# Fitting a minibinder to the strands and loops of ThiS

The surface this binder covered was a patch of small, mostly hydrophobic side chains on neighboring strands, bordered by arginines and an aspartate. It belonged to ThiS, a sulfur carrier protein from Actinomycetes.

Target sequence: MTATVNGEAYAPRDGETVLDLVAARLGRPLGPDGQPLDGGRLGVAVAVDRAVVPRGSWSRTALADGQHIDIVTAVQGG

Starting minibinder, 86 residues long: SKLAEELEDLIKEQGKDFGFYYFGGEPVPPSEVYKNPEDFEKALKKLMKKISKLLKKYKDEDERPYVLRALQVIAHFQDVLDELRQ

In silico complex, binder last:
């Protein structure tokens, strides 16, 4: 049973973390604390199985089969 | 739904800590409420914990739209935090 990301099936790689997933999904380089290395804003929230994962925890939160992952970005002007 | 009602109450209650930025009154920027971005970040982490507890409390309801709404609020505050650090 795979994980889901925003309702779509996703197969986590061995050792893949929330940090890895967010960086890849947004195409942006992130530091170990989840800060955008390009100097811009990164209004992103992540929940794993209905638990919000703070940005500082992304690098130590491993992805696993069976997880339900939601990734939401801030809407400009909102 | 009970999740929707409690989520709105939580956001409204926490809005006092973030000023009127979200609710259409005359805005009070987070920089006028918090001395530094670290204090704002602490408040945001407390909100994340409260939202997580709320979402787990109502896990048996089909509440995906409200999960997304809660995350949108958090994402917005994260964007504000990034602005404060610039």
């Amino acid at each position: 049973m795979t994980a889901t990301v925003n309702g779509e099936a996703y197969a986590p790689r061995d050792g893949e973390t929330v940090l890895d997933l967010v960086a890849a999904r947004l195409g942006r380089p992130l530091g170990p604390d989840g800060q955008p290395l390009d100097g811009g804003r990164l209004g992103v929230a992540v929940a794993v199985d209905r638990a919000v994962v703070p940005r500082g925890s992304w690098s130590r939160t491993a992805l696993a089969d069976g997880q339900h992952i939601d990734i939401v970005t801030a809407v400009q002007g909102g | 739904s009970k999740l929707a009602e409690e989520l709105e109450d939580l956001i409204k209650e926490q809005g006092k800590d973030f000023g009127f930025y979200y609710f259409g009154g005359e805005p009070v920027p987070p920089s006028e409420v918090y001395k530094n971005p670290e204090d704002f970040e602490k408040a945001l982490k407390k909100l994340m914990k409260k939202i997580s507890k709320l979402l787990k409390k109502y896990k048996d309801e089909d509440e995906r739209p409200y999960v997304l709404r809660a995350l949108q609020v958090i994402a917005h505050f994260q964007d504000v935090l990034d602005e404060l650090r610039q």

Every structure and binding effect here was a prediction model's educated guess, and none was measured.

The binder's third helix lay across target V44, A45, A47 and V72, with its far end near R41 and R55. Its second helix met the target loop from R50 to P54. Each variant was built from the running best, initially the starting design.

## The strand patch and its borders

The first variant was K56->M + K59->Q + I74->F + A75->V. Binder K56 had rested on target R50 and A51, K59 had grazed R50, I74 had covered A45 and V52, and A75 had sat against V44, T73 and A74. Set against the running best, its predicted binding was far inferior. No reliable bound arrangement emerged, possibly because the larger side chains crowded the strands.

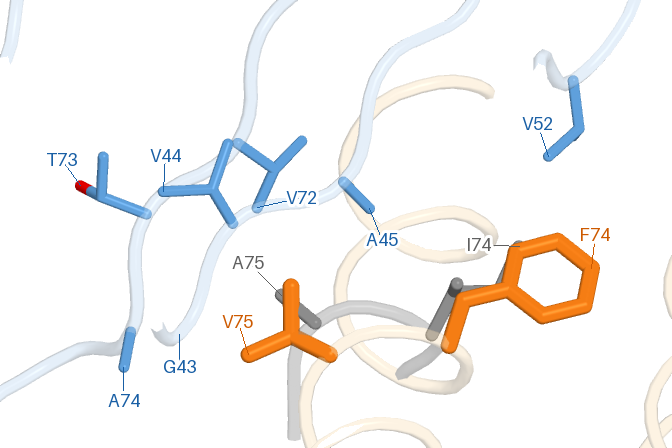
Binder A75->V and I74->F, with old side chains in gray, new ones in orange, and target residues including V44, A45 and V52 in blue. Dashes in these pictures mark polar contacts in a single prediction; only those that persist from model to model count as bonds in the text.

Next came Y58->V + L71->V + A75->R + E83->V. Binder Y58 had hydrogen-bonded through its backbone to target R50, L71 had spanned target A45, A47, D70 and V72, and E83 had paired with target R41. According to the prediction, the binder became much worse at holding ThiS. Its placement was uncertain; shortening the leucine and pushing an arginine into a hydrophobic patch were both plausible costs.

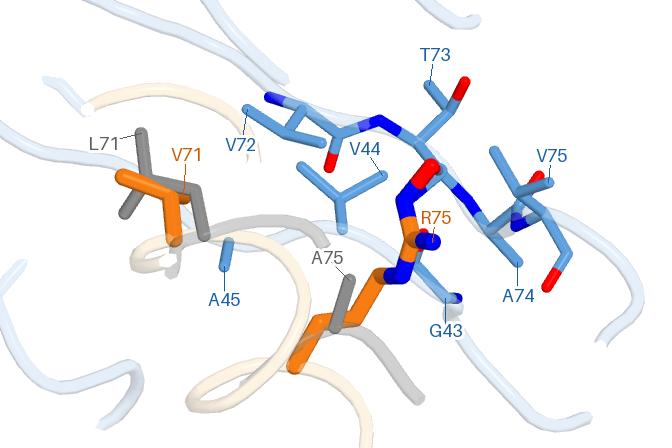
Binder A75->R and L71->V beside target V44, A45 and V72.

E61->Q + A75->L + D82->E reached both ends of the third helix. Binder E61 had brushed target R50, while D82 had leaned on target R41, bonded to the L42 backbone and formed a salt bridge with R55. In the model, the mutations rendered the binder less sticky. L75 added target G43 to its contacts, but I74 lost target A45 and E82 kept only the salt bridge. Glutamate may have been too long for the backbone bond.

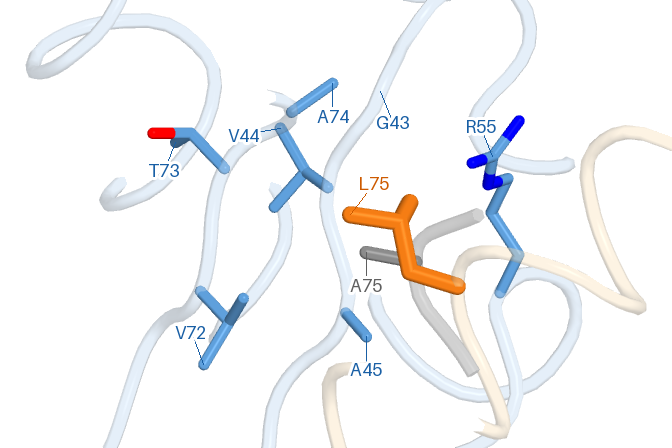
Binder A75->L among target G43, V44, T73 and A74.

A75->V + D79->E + D82->N also altered binder D79, which had touched target G43 and paired with R41. This variant showed sharply reduced predicted binding. V75 still met the strands, but E79 left target R41 and N82 lost target L42 and R55. Asparagine cannot form a salt bridge, which likely contributed.

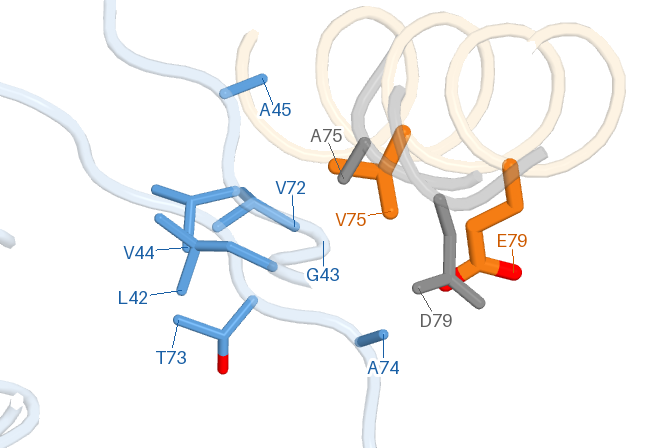
Binder A75->V and D79->E near target G43, V44 and A74.

I74->M + D79->N + E83->I replaced the isoleucine over target A45 and V52, along with both acids paired with target R41. Its computed binding was inferior to that of the running best. M74 only skimmed its partners, while N79 and I83 touched the arginine without salt bridges. A new bridge from binder E63 to target R50 apparently did not compensate.

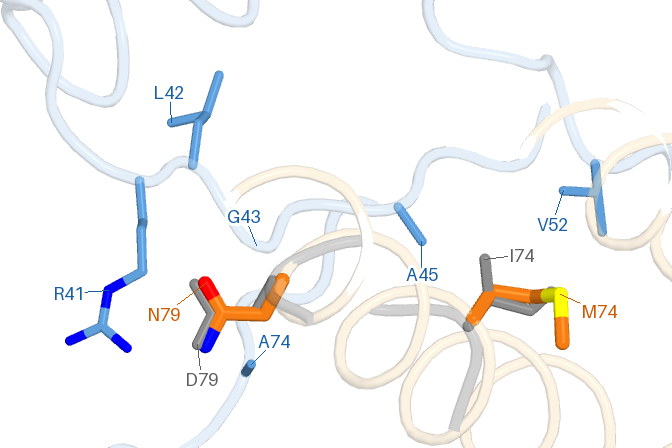
Binder D79->N and I74->M with target R41, G43, A45 and V52.

In L55->Y + E63->D + A75->F + E83->A, two mutations faced target R50, which binder L55 had held through packing and a backbone hydrogen bond and E63 had scarcely reached. The prediction made the binder far worse at holding its target. No dependable complex was found, perhaps because a phenyl ring could not fit where the alanine had been.

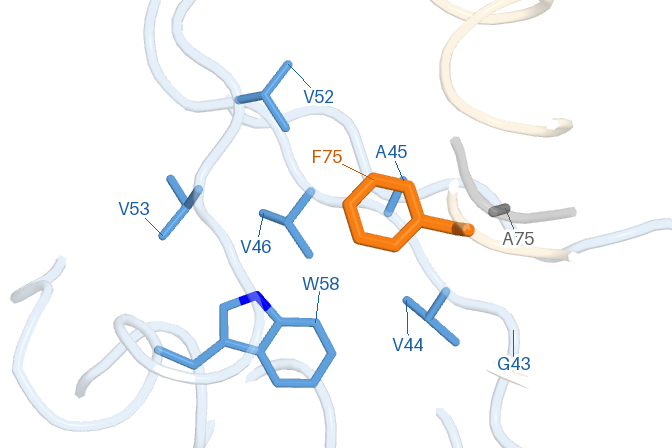
Binder A75->F, overlaid on the earlier design's pose, near target V44, A45 and V46.

## The charged rim

E63->R + D82->L + E83->A removed acids that had faced target R50, R55 and R41. It left the modelled binder less sticky. R63 and A83 had no lasting partners, and L82 turned toward target Q35 and P36. The arginine-rich rim probably favored the negative charges that were lost.

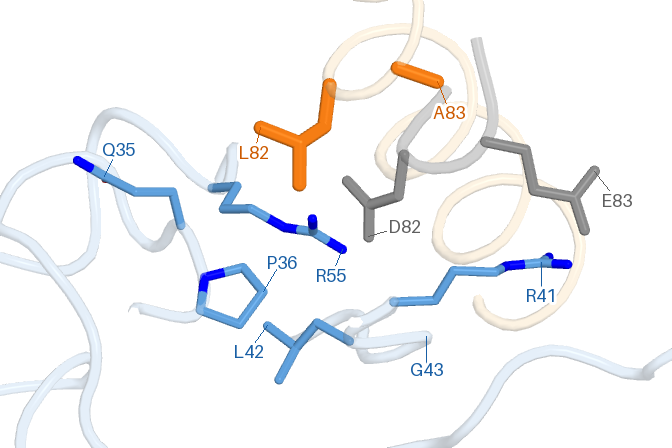
Binder D82->L and E83->A with target Q35, P36, R41 and R55.

S52->T + R64->H + D82->P + E83->K revisited two of those acids. Elsewhere, binder S52 had bonded to the target V52 backbone, and R64 had paired with target D70. The variant showed reduced binding in the prediction. T52 kept its bond and added target A51, but H64, P82 and K83 made no salt bridges. Proline may also have strained the helix.

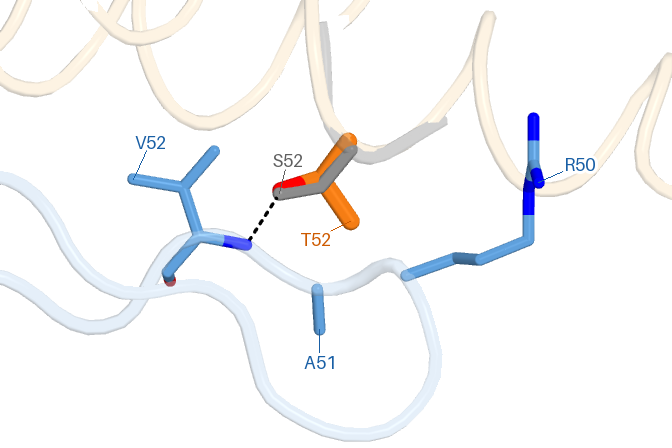
Binder S52->T beside target R50, A51 and V52.

M48->R + E63->D + L68->E + D79->E resized two acids and replaced binder M48, which had covered target V52 and P54, and L68, which had rested on target D70. Its predicted binding was about level with the running best, so it was not kept. R48 retained both partners, E68 just brushed target V72, and E79 touched target R41 and G43 without a salt bridge. That bridge therefore seemed dispensable.

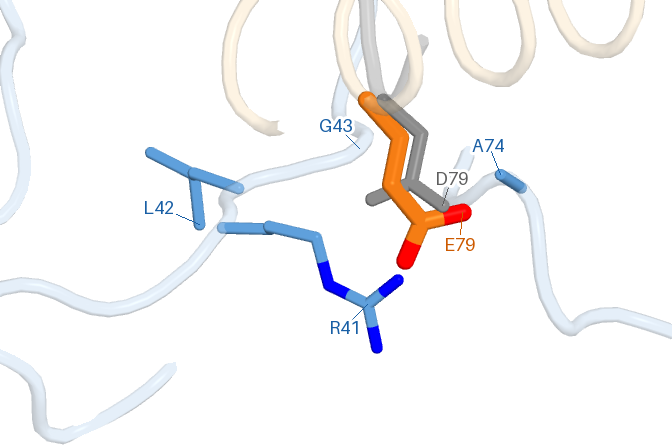
Binder D79->E next to target R41 and G43.

S52->T + R64->Q + D79->F changed the binder's partners for target V52, D70 and R41. According to the prediction, it made the binder better at holding ThiS, and all three mutations entered the running best. T52 again added target A51, Q64 hydrogen-bonded to target D70, and F79 lay against target R41 and G43. An aromatic ring can pack well along an arginine, and threonine offers an extra methyl group, but neither contribution was isolated.

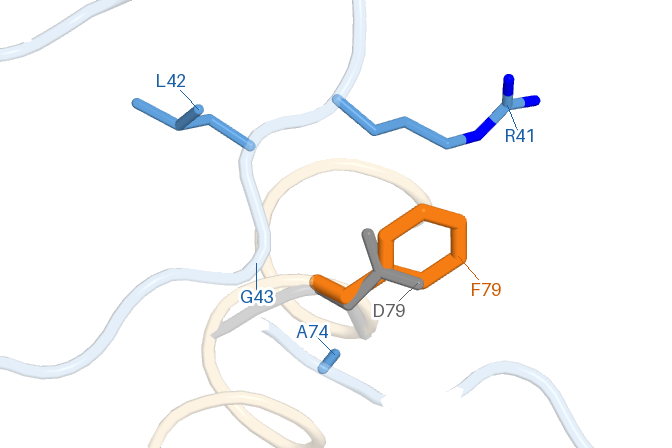
Binder D79->F next to target R41 and G43.

On that background came V33->P + L55->M + K56->Q + Q78->D. Binder V33 had no regular target contact, L55 and K56 had lined the target R50 loop, and Q78 had leaned on target R55. The mutations rendered the modelled binder stickier, and all four were carried forward. D78 formed a salt bridge with target R55 and hydrogen bonds to the G43 and V44 backbone, while binder Q72 gained a bond to the target T73 backbone. M55 and Q56 stayed on target R50, and P33 remained off the interface. A short acid satisfying both backbone and arginine was a likely, though unproven, explanation.

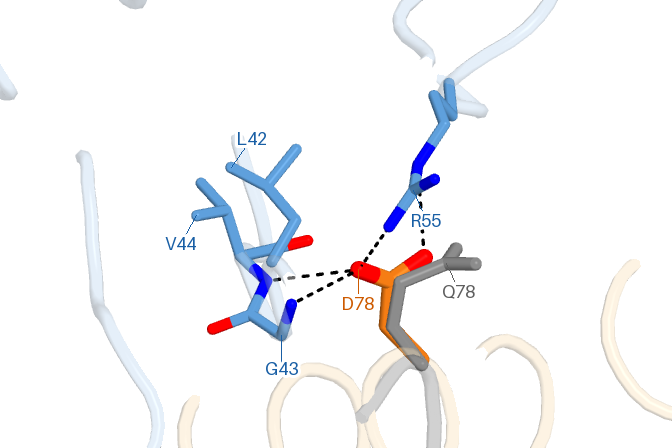
Binder Q78->D with target G43, V44 and R55.

## Along the third helix

F23->R + E61->H + L68->F + E83->Y followed. Binder F23 had lacked a stable partner, E61 had grazed target R50, L68 had touched target D70, and E83 had paired with target R41. Predicted binding was reduced. F68 added target V72, but Y83 could not keep the salt bridge and Q72 lost its bond to target T73. The added packing apparently did not repay those polar losses.

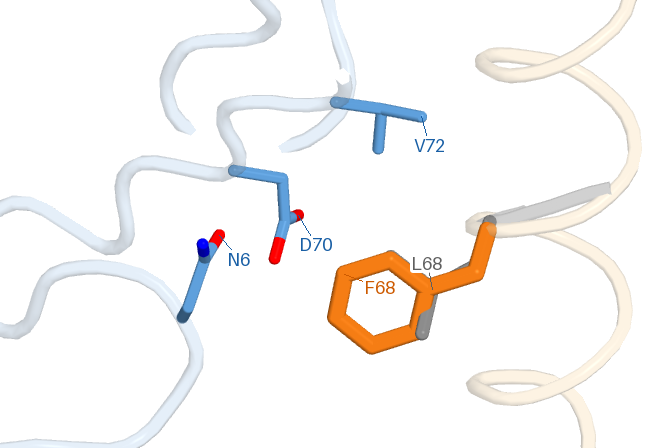
Binder L68->F near target N6, D70 and V72.

L71->E + A75->P + D78->R replaced two residues seated on the strands and an acid paired with target R55. Against the running best, its computed binding was far inferior. The model could not place it reliably. A buried charge, a proline in mid-helix and an arginine facing another arginine could each have been responsible.

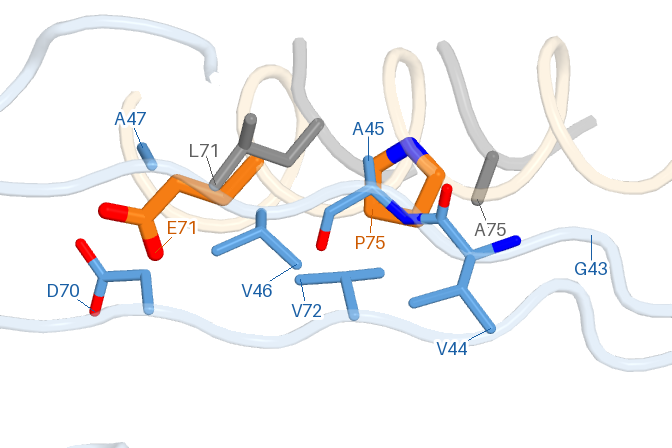
Binder A75->P and L71->E, overlaid on the earlier design's pose, with target V44, A45, A47 and D70.

In M48->N + Q56->H + E61->A + D82->Y, the first three positions had faced the target loop from R50 to P54, and D82 had linked target R41, L42 and R55. The binder was predicted to hold ThiS much less well. H56 bonded to the target backbone at D49 and R50, and Y82 did so at G39 and G40. However, N48 lost target P54 and Y82 lost target L42 and R55, suggesting that the original contacts were worth more.

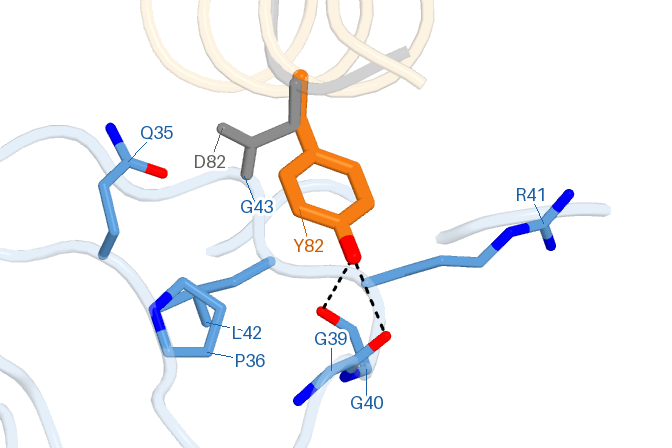
Binder D82->Y beside target G39, G40 and R41.

F23->E + Q64->K + Q72->K altered the noncontacting loop position and two glutamines, which had bonded to target D70 and the T73 backbone. In the model, it rendered the binder less sticky. Yet K64 formed a salt bridge with target D70, and K72 kept its contacts and added target A74. The contacts did not explain the decline.

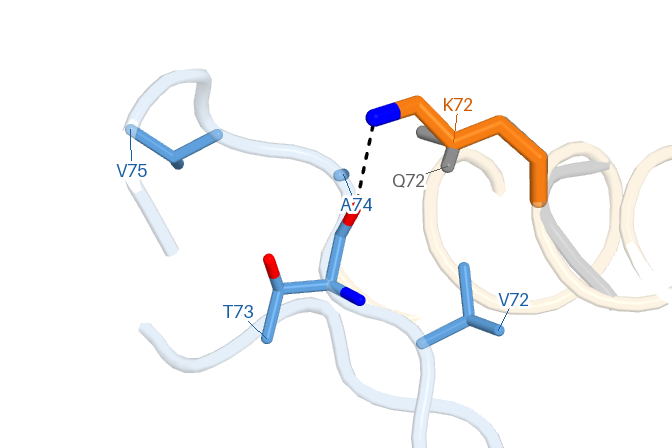
Binder Q72->K with target V72, T73 and A74.

Q56->E + Y58->A + Q72->G changed two partners of target R50 and the glutamine lying on target V72. The variant showed reduced computed binding. A58 preserved its backbone bond, but E56 and G72 kept only glancing contacts. Glycine offers little to pack with and tends to loosen helices, either of which may have mattered.

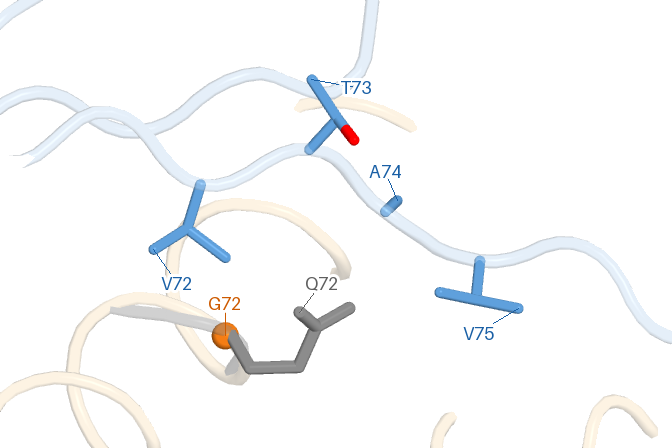
Binder Q72->G with target V72, T73 and A74.

V67->Q + A75->S + D82->E involved binder V67, which had touched target R50, plus the alanine on the strands and the aspartate by target L42. Its predicted binding fell far below that of the running best. Q67 stayed on target R50, but S75 lost target A74, E82 lost its hydrogen bond and salt bridge, and M48 came off target V52 and P54. Even these modest substitutions seemed to shift the binder's seating.

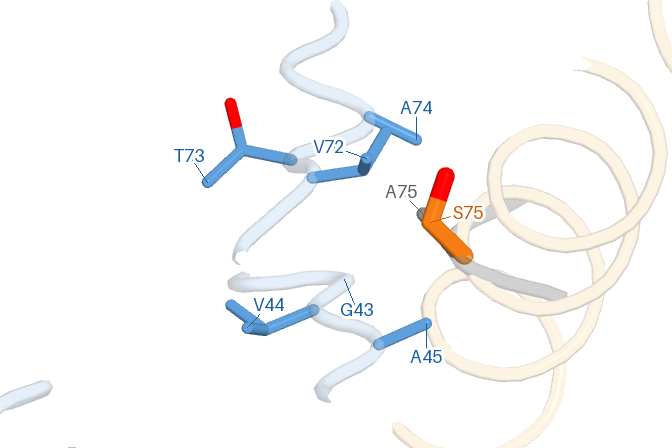
Binder A75->S among target V44, V72, T73 and A74.

Y21->N + M48->V + L71->F + Q72->F combined a loop residue off the interface, the methionine on target V52 and P54, and two residues on target V72. According to the prediction, it made the binder worse at holding ThiS. V48 lost target P54, F71 traded target A45 for V52, and F72 lost the bond to target T73. More hydrophobic bulk apparently did not mean a closer fit.

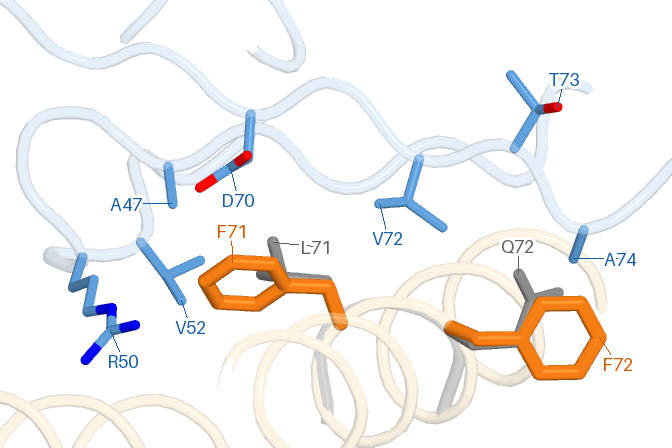
Binder L71->F and Q72->F near target A47, V52, D70 and V72.

## The whole interface

The best design overall carried S52->T + R64->Q + D79->F together with V33->P + L55->M + K56->Q + Q78->D. It was predicted to bind better than the start, and its interface was modelled with confidence.

Final sequence: SKLAEELEDLIKEQGKDFGFYYFGGEPVPPSEPYKNPEDFEKALKKLMKKITKLMQKYKDEDEQPYVLRALQVIAHFDFVLDELRQ

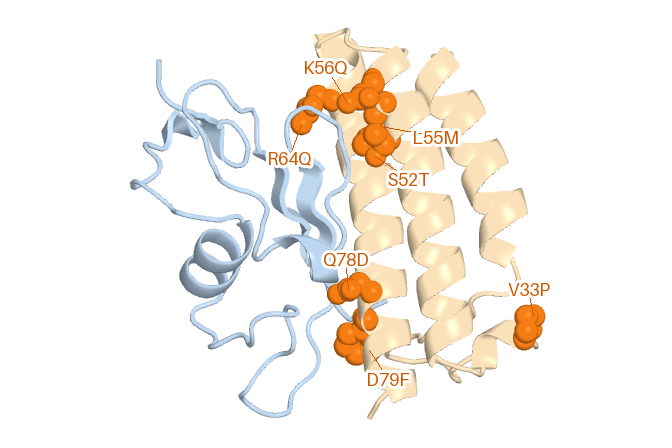
The final complex, with ThiS in pale blue, the binder in pale orange and side chains that differ from the start as orange spheres.

Because mutations always came in groups, the preferences of single positions remained inferences. Over the target strands, the predictions favored aliphatic side chains at binder L71 and I74 and a small nonpolar one at A75. Every variant that replaced this alanine fared worse, whether with something as small as serine or as large as phenylalanine.

At the rim, they favored short acids at binder D78 and D82, able to reach both target R55 and the nearby backbone, with E83 and the aromatic F79 against target R41. Binder T52, Q64 and Q72 supplied neutral hydrogen bonds, while M48 covered target V52 and P54.

The predictions argued against extra bulk or charge at the center of the strand patch, proline or glycine within the third helix, and any lengthening, neutralizing or reversing of the aspartates facing target R55.